Researcher: The starting design is a 74-residue minibinder against a CRISPR-associated protein from Fusobacteriales, possibly a single domain of it.

Target: MKHKVIVFLSHDLDDIQKNELKVKYGVEEIIFLPEDLQKIWSNVFCDENYVKDLEKLKIFMNNNLKEKDCIIAQGNWGYVYTLVTEAKKNGFIPLYGFSYRDGEDKIVNGEKVRISKFKHVKFMEY

Starting design: SSIERRIRSLSGADQAEALKLYSEGIAEVKALHRLVEEGAPEEELEKAYNRVDKAAEALKKAFPQLFVEDFFNQ

Folding the sequences together gives this model.
């Protein structure tokens, strides 16, 4: 059976991440948040809209997923905790990306500097 | 990374063993990334993902305390 993932991130997935989702979780469809919900996810504030905005995200998740479908959630810890708790209740698999810092030396303006990037290791289950 | 910091907080033989398992896992991750960059066949990529999983599982089984900060380390 083909599965889906909803991406609660401020950035896109790379090919390593997409292939892992397919191989490990049977994910064939990747759902990114529509613009209004993406703005909510990317700009969480402790204001009067906090609870209402979180409810919109929960409804979107619950309306688009079924058992064994996934979410990837990284960002505001209050929103992540609530979505992960709801996901587990509904039989969804909540994931986060685990990364390592990979460093290299480069020449920048004639000087050797250490530049590091975070690189995906694997998805971990909450 | 926070896992590297947590490994450094271990003492004696525990730190040495955790570093060994961690280093072996990172080597597998780098090999996987290289295979993706080279456009390796899907079967070879699947094997590489499995090796990363086994390495992560080995570290987690030996040192589960390294994996407890999921909500705050994203």
């Amino acid at each position: 059976m083909k599965h889906k993932v909803i991406v609660f991130l401020s950035h896109d997935l790379d090919d390593i991440q997409k292939n892992e989702l397919k191989v490990k979780y049977g994910v064939e469809e990747i759902i990114f948040l529509p613009e209004d919900l993406q703005k909510i996810w990317s700009n969480v504030f402790c204001d009067e809209n906090y609870v209402k905005d979180l409810e919109k995200l929960k409804i979107f998740m619950n309306n688009n997923l079924k058992e064994k479908d996934c979410i990837i959630a990284q960002g505001n810890w209050g929103y992540v905790y609530t979505l992960v708790t709801e996901a587990k209740k509904n039989g969804f698999i909540p994931l986060y990306g685990f990364s390592y810092r990979d460093g290299e030396d480069k020449i920048v303006n004639g000087e050797k500097v250490r530049i590091s990037k975070f690189k995906h290791v694997k998805f971990m289950e909450y | 990374s926070s896992i590297e910091r947590r490994i450094r907080s271990l003492s004696g033989a525990d730190q040495a063993e955790a570093l060994k398992l961690y280093s072996e896992g990172i080597a597998e991750v780098k090999a996987l990334h290289r295979l993706v960059e080279e456009g390796a066949p899907e079967e070879e990529l699947e094997k590489a993902y499995n090796r990363v999983d086994k390495a992560a599982e080995a570290l987690k089984k030996a040192f589960p305390q390294l994996f407890v900060e999921d909500f705050f380390n994203q």

How does it sit?

Modeller: The structures and binding effects here are all computed, not observed in experiments. The binder's second helix lies against target Ile16, Tyr100 and Val121. Its third brings Tyr49 to the target helix bearing Asn19 and Glu20, while binder Asp53 forms salt bridges with target Lys24 and Lys122. The binder's tail reaches target Trp77, Tyr96 and Tyr126.

Researcher: What does I26E+V52Y+F67M do?

Modeller: It ranks lower, and the starting design remains the current lead. Binder Ile26 rested on target Tyr100, while Val52 and Phe67 grazed target Val121 and Met124. The variant cannot be placed reliably, so the cause is unclear, though a charge is plausibly a poor substitute for a hydrophobic contact.

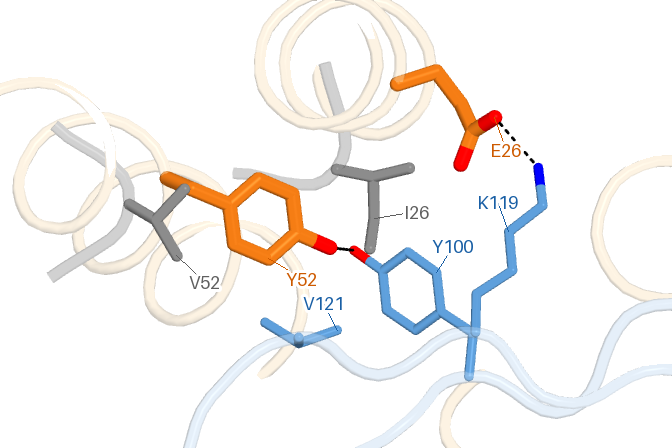
V52Y and I26E beside target Tyr100, Lys119 and Val121, with old side chains gray, new ones orange and target residues blue. The close-ups each come from a single predicted structure, whose polar contacts are dashed; a bond that most other predictions lack is treated as absent in the text.

Researcher: And L45Q+A56F+E69P?

Modeller: That is predicted to boost binding greatly and becomes the current lead. Binder Ala56 reached only target Lys122, whereas phenylalanine also covers Phe98 and Val121, apparently filling a hydrophobic patch. Binder Gln45 hydrogen-bonds to target Asn19, which leucine only brushed. Binder Pro69 meets target Tyr96 and Tyr126, where glutamate had no lasting contact. Any of these could contribute.

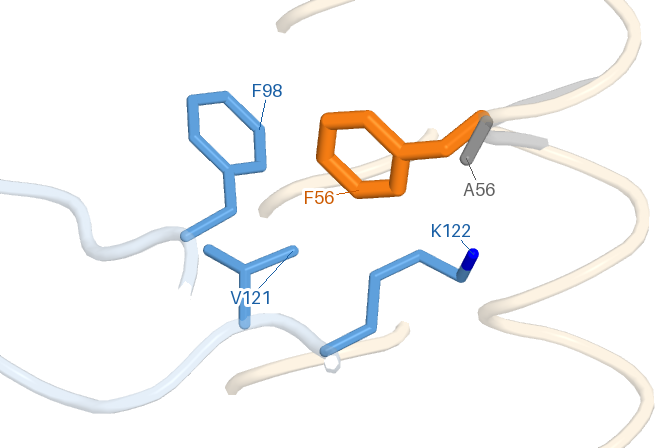
A56F with target Phe98, Val121 and Lys122.

Researcher: How does V36I fare on top of those?

Modeller: It comes out ahead in the prediction and is carried forward. Valine touched target Ile16, and isoleucine, one carbon larger, reaches Asn19 too. Binder Tyr49 also shifts from target Ile16 toward Val23 and Lys24, so the benefit may include a reseating of the helices.

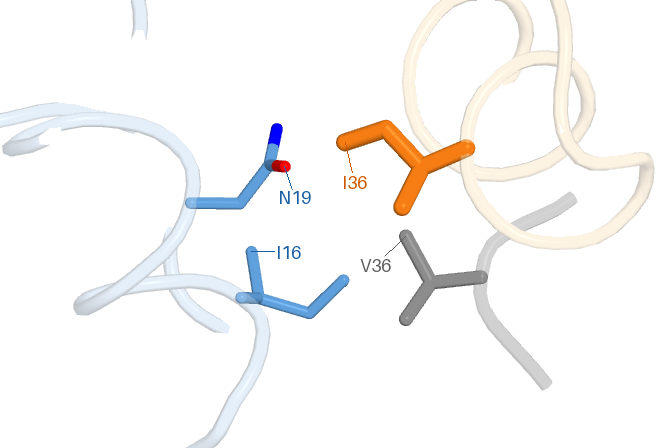
V36I with target Ile16 and Asn19.

Researcher: What about Q45Y+E46R+F72Y?

Modeller: The design is less likely to bind, by the model. Binder Tyr45 and Arg46 both lean on target Val23, with the arginine hydrogen-bonding to its backbone, and binder Tyr72 meets target Gly75 and Asn76. However, target Asn19 loses its hydrogen bond from binder Gln45 and its contact with Ile36, which may outweigh those gains.

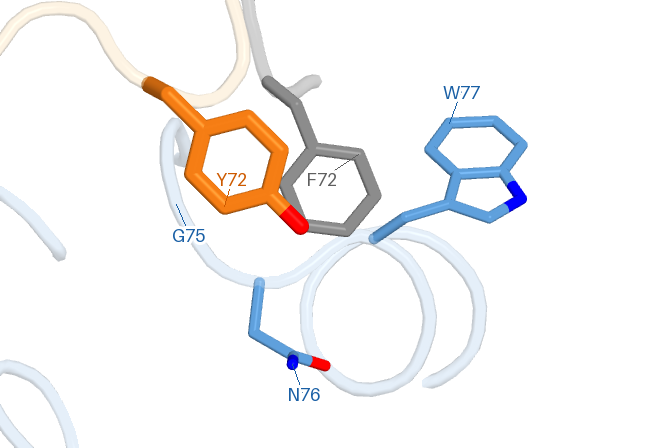
F72Y with target Gly75, Asn76 and Trp77.

Researcher: What happens with S1N+S11P+V68D?

Modeller: This is predicted to improve binding, so it becomes the current lead. None of the new side chains holds a steady contact, and binder Ser1 only skimmed target Ser99. The effect looks indirect: binder Phe72 settles against target Tyr96 and Phe98 and gains a backbone hydrogen bond to target Gln74, while binder Phe71 leaves target Trp77 and Val80.

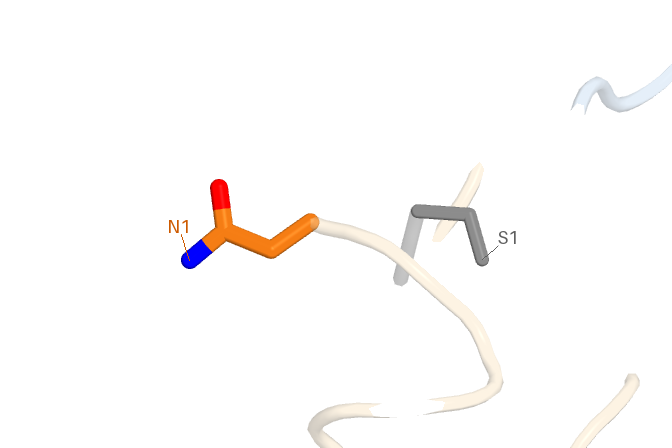
S1N, with the old binder laid onto the new pose and no target residue close enough to draw.

Researcher: And N1S+I36V+E46Q?

Modeller: It ranks far lower. Binder Gln46 sits closer against target Val23, and Ser1 skims target Ser99 again, but binder Val36 no longer reaches target Asn19. Binder Asn73 also loses its hydrogen bond to the backbone of target Gly75. The drop fits the earlier preference for Ile36, without isolating it.

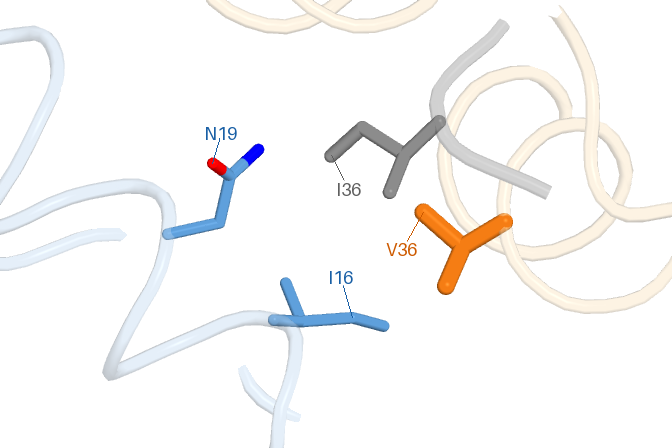
I36V with target Ile16 and Asn19.

Researcher: What does the model make of I26V+V29I+Q74N?

Modeller: It comes out far behind. Binder Ile29 keeps target Val121, and Asn74 keeps the backbone bond to target Gly75. But the shorter binder Val26 loses target Tyr100, as does Lys30, and binder His33 loses its hydrogen bond to the backbone of target His120. The second helix seems to loosen.

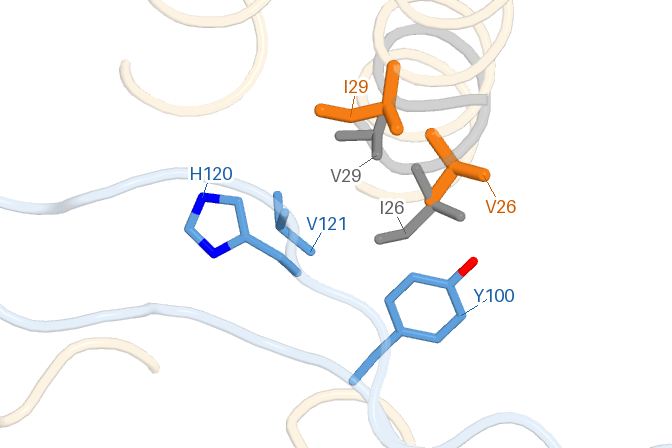
V29I and I26V with target Tyr100, His120 and Val121.

Researcher: How about Q45H+N73Y+Q74S?

Modeller: Binding is predicted to diminish sharply. Binder His45 preserves the hydrogen bond to target Asn19, which points suspicion at the tail. Binder Asn73 hydrogen-bonded to target Gly75 and Tyr126 and nestled against Trp77 and Val80. Tyrosine keeps none of that, perhaps being too bulky, and binder Ser74 loses target Gly75 as well.

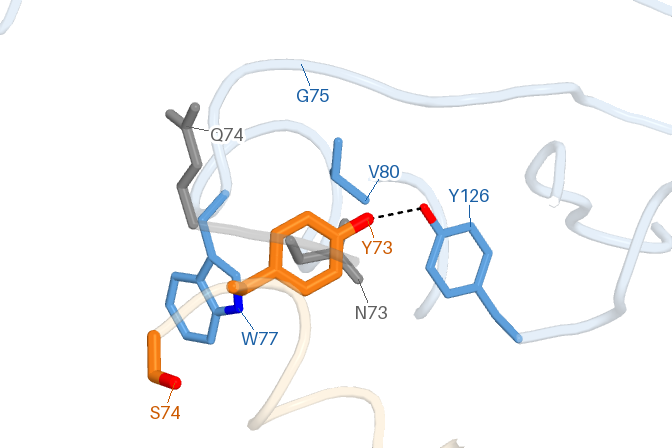
N73Y and Q74S with target Gly75, Trp77, Val80 and Tyr126, the old binder laid onto the new pose.

Researcher: Where does V29E+I36T+V52I land?

Modeller: Far below the current lead in the ranking. Binder Ile52 makes fuller contact with target Lys122, but Glu29 puts a charge against hydrophobic target Val121, and Thr36 loses target Ile16 and only grazes Asn19. Binder Lys30 and His33 lose contacts too. Making this face of the helix more polar is a plausible cause.

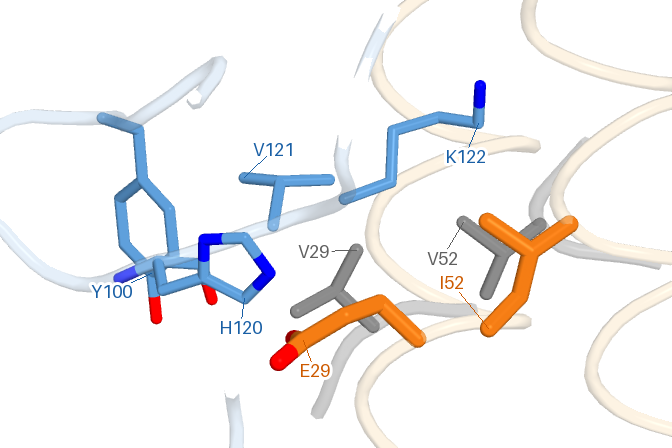
V29E and V52I with target Tyr100, His120, Val121 and Lys122.

Researcher: What does I26F do alone?

Modeller: It is predicted to impair binding severely. Isoleucine lay against target Tyr100, while the phenylalanine design has no dependable pose. Both side chains are hydrophobic, so size or shape probably matters here too.

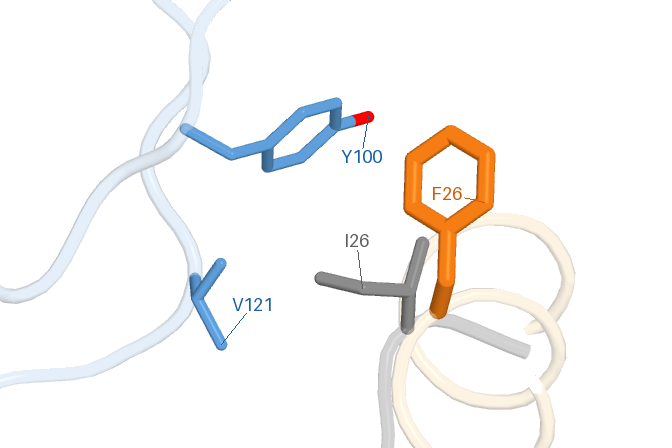
I26F with target Tyr100 and Val121.

Researcher: And I3V+E42D+K60S?

Modeller: That design ranks much lower. Binder Val3 still touches target Phe98, but Asp42 loses a faint contact with target Val23, and Ser60 cannot reach target Met124 as lysine's long chain did. The binder's tail also loses hydrogen bonds to target Gln74 and Gly75, which the local changes don't readily explain.

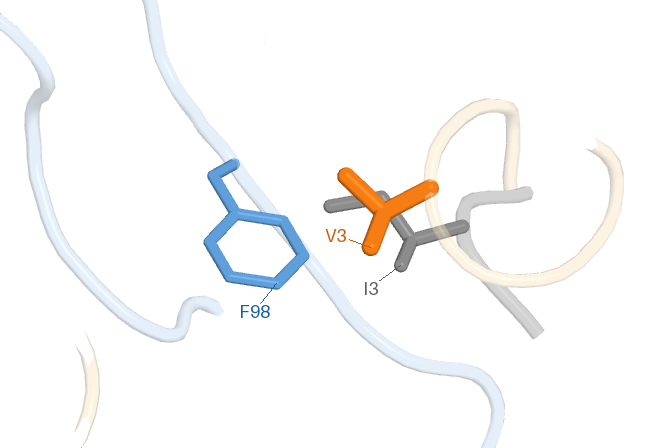
I3V with target Phe98.

Researcher: What comes of K30Y+H33L+D70T?

Modeller: By the model it is far less likely to bind, and its placement is uncertain. Binder Lys30 lay on target Tyr100 and paired with Asp102, His33 hydrogen-bonded to the backbone of target His120, and Asp70 brushed target Trp77. Tyrosine cannot supply that salt bridge, nor leucine that hydrogen bond, but their shares are unknown.

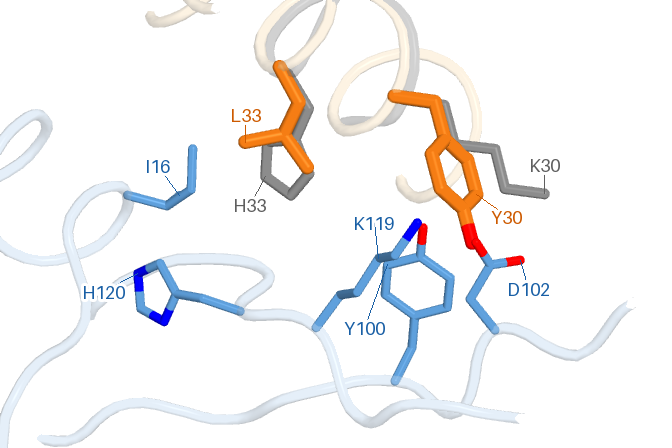
H33L and K30Y, laid onto the earlier pose, with target Ile16, Tyr100, Asp102, Lys119 and His120.

Researcher: How does Y49F+F56L+Q74N compare?

Modeller: It falls far behind in the prediction, with no trustworthy pose. Binder Tyr49 hydrogen-bonded to target Asn19 and the Glu20 backbone, and phenylalanine lacks its hydroxyl. Leucine at binder position 56 offers less surface to target Phe98, Val121 and Lys122. Either could matter, as could the change in the tail.

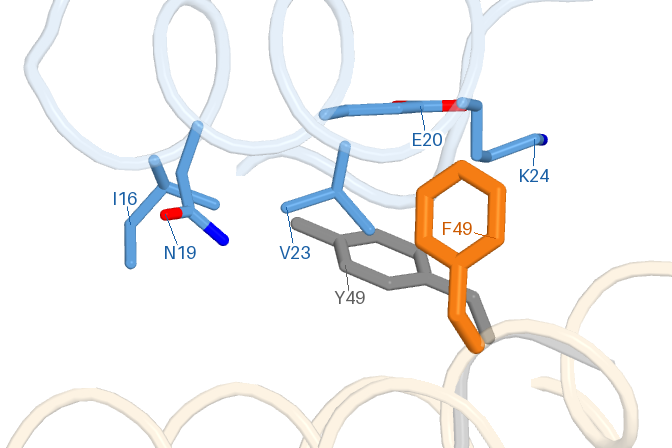
Y49F, laid onto the earlier pose, with target Ile16, Asn19, Glu20, Val23 and Lys24.

Researcher: And I3Y+E42Q+Y49A?

Modeller: The model predicts greatly diminished binding and cannot settle on an arrangement. Alanine removes both the hydroxyl of binder Tyr49 and the ring that lay along target Glu20, Val23 and Lys24. Binder Tyr3 might also crowd target Phe98, so position 49 cannot take all the blame.

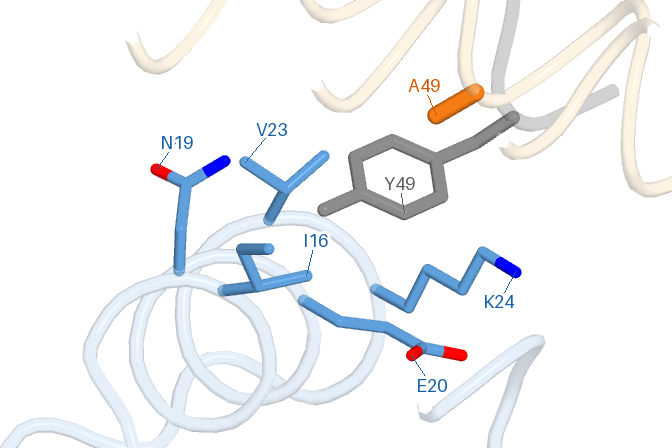
Y49A with target Ile16, Asn19, Glu20, Val23 and Lys24.

Researcher: What about F56L by itself?

Modeller: It ranks far lower, again without a reliable pose. This mutation alone could account for the drop when it came with Y49F, leaving the hydroxyl's value unresolved. The patch at target Phe98, Val121 and Lys122 seems to need a broad ring more than hydrophobicity alone.

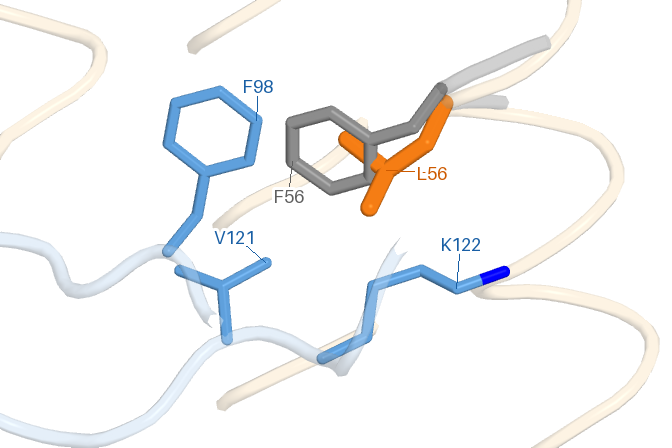
F56L with target Phe98, Val121 and Lys122.

Researcher: How does K30T+D70T+Q74M do?

Modeller: It ranks about level, and the current lead stays. Binder Thr30 gives up the salt bridge to target Asp102 and only grazes Tyr100, Met74 loses target Gly75, and Thr70 sits more fully against target Trp77. Either the lost contacts matter little or the gain offsets them.

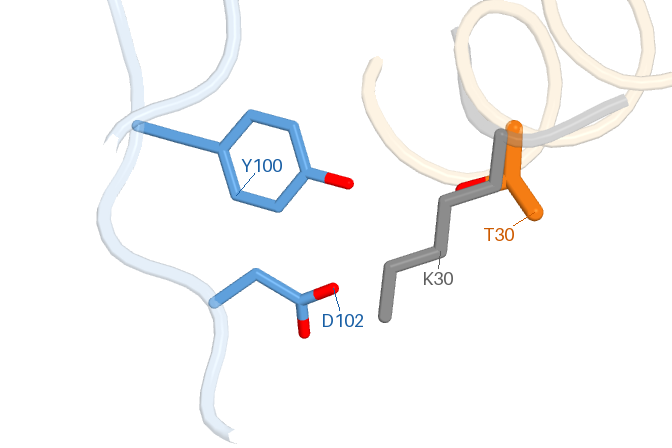
K30T with target Tyr100 and Asp102.

Researcher: And D53N+F56L+D70E?

Modeller: This is predicted to impair binding heavily, and no pose is convincing. Asparagine removes the charge that paired binder Asp53 with target Lys24 and Lys122, while Glu70 replaces a marginal contact with target Trp77. Since F56L alone causes a large drop, this says little about the other mutations.

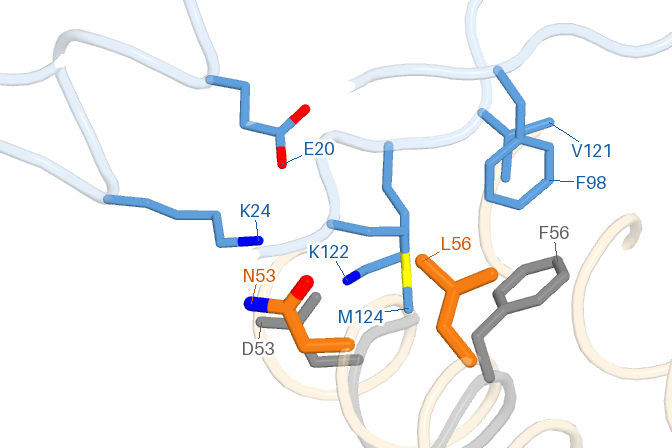
D53N and F56L, laid onto the earlier pose, with target Glu20, Lys24, Phe98, Val121, Lys122 and Met124.

Researcher: Which design is best overall?

Modeller: The one carrying S1N+S11P+V36I+L45Q+A56F+V68D+E69P. It ranks far higher than the start, with a confidently predicted interface.

Final design: NSIERRIRSLPGADQAEALKLYSEGIAEVKALHRLIEEGAPEEEQEKAYNRVDKAFEALKKAFPQLFDPDFFNQ

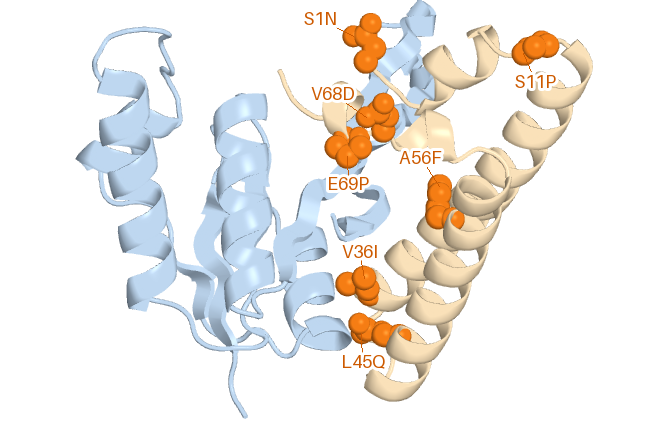
The final complex, with the target pale blue, the binder pale orange and side chains that differ from the start as orange spheres.

Researcher: What does this target want from a binder?

Modeller: The predictions favor well-fitted hydrophobic side chains. Single mutations give the clearest evidence: binder Phe56 over target Phe98, Val121 and Lys122, Ile26 against target Tyr100, and Ile36 against target Ile16 and Asn19.

Support for the polar contacts is less direct, because those positions changed only in combination. The favored design has binder Gln45 and Tyr49 hydrogen-bonding to target Asn19, His33 to the backbone of target His120, and acidic Asp53 between target Lys24 and Lys122. In the binder's tail, Pro69, Phe72 and the small polar Asn73 engage the aromatic surface around target Trp77, Tyr96 and Tyr126. Binder Lys30 and Gln74 appear more negotiable.

The predictions argue against leucine at binder position 56, phenylalanine at 26 and valine at 36. More tentatively, they disfavor charges at 26 or 29, bulk at 73, and stripping the ring from 49.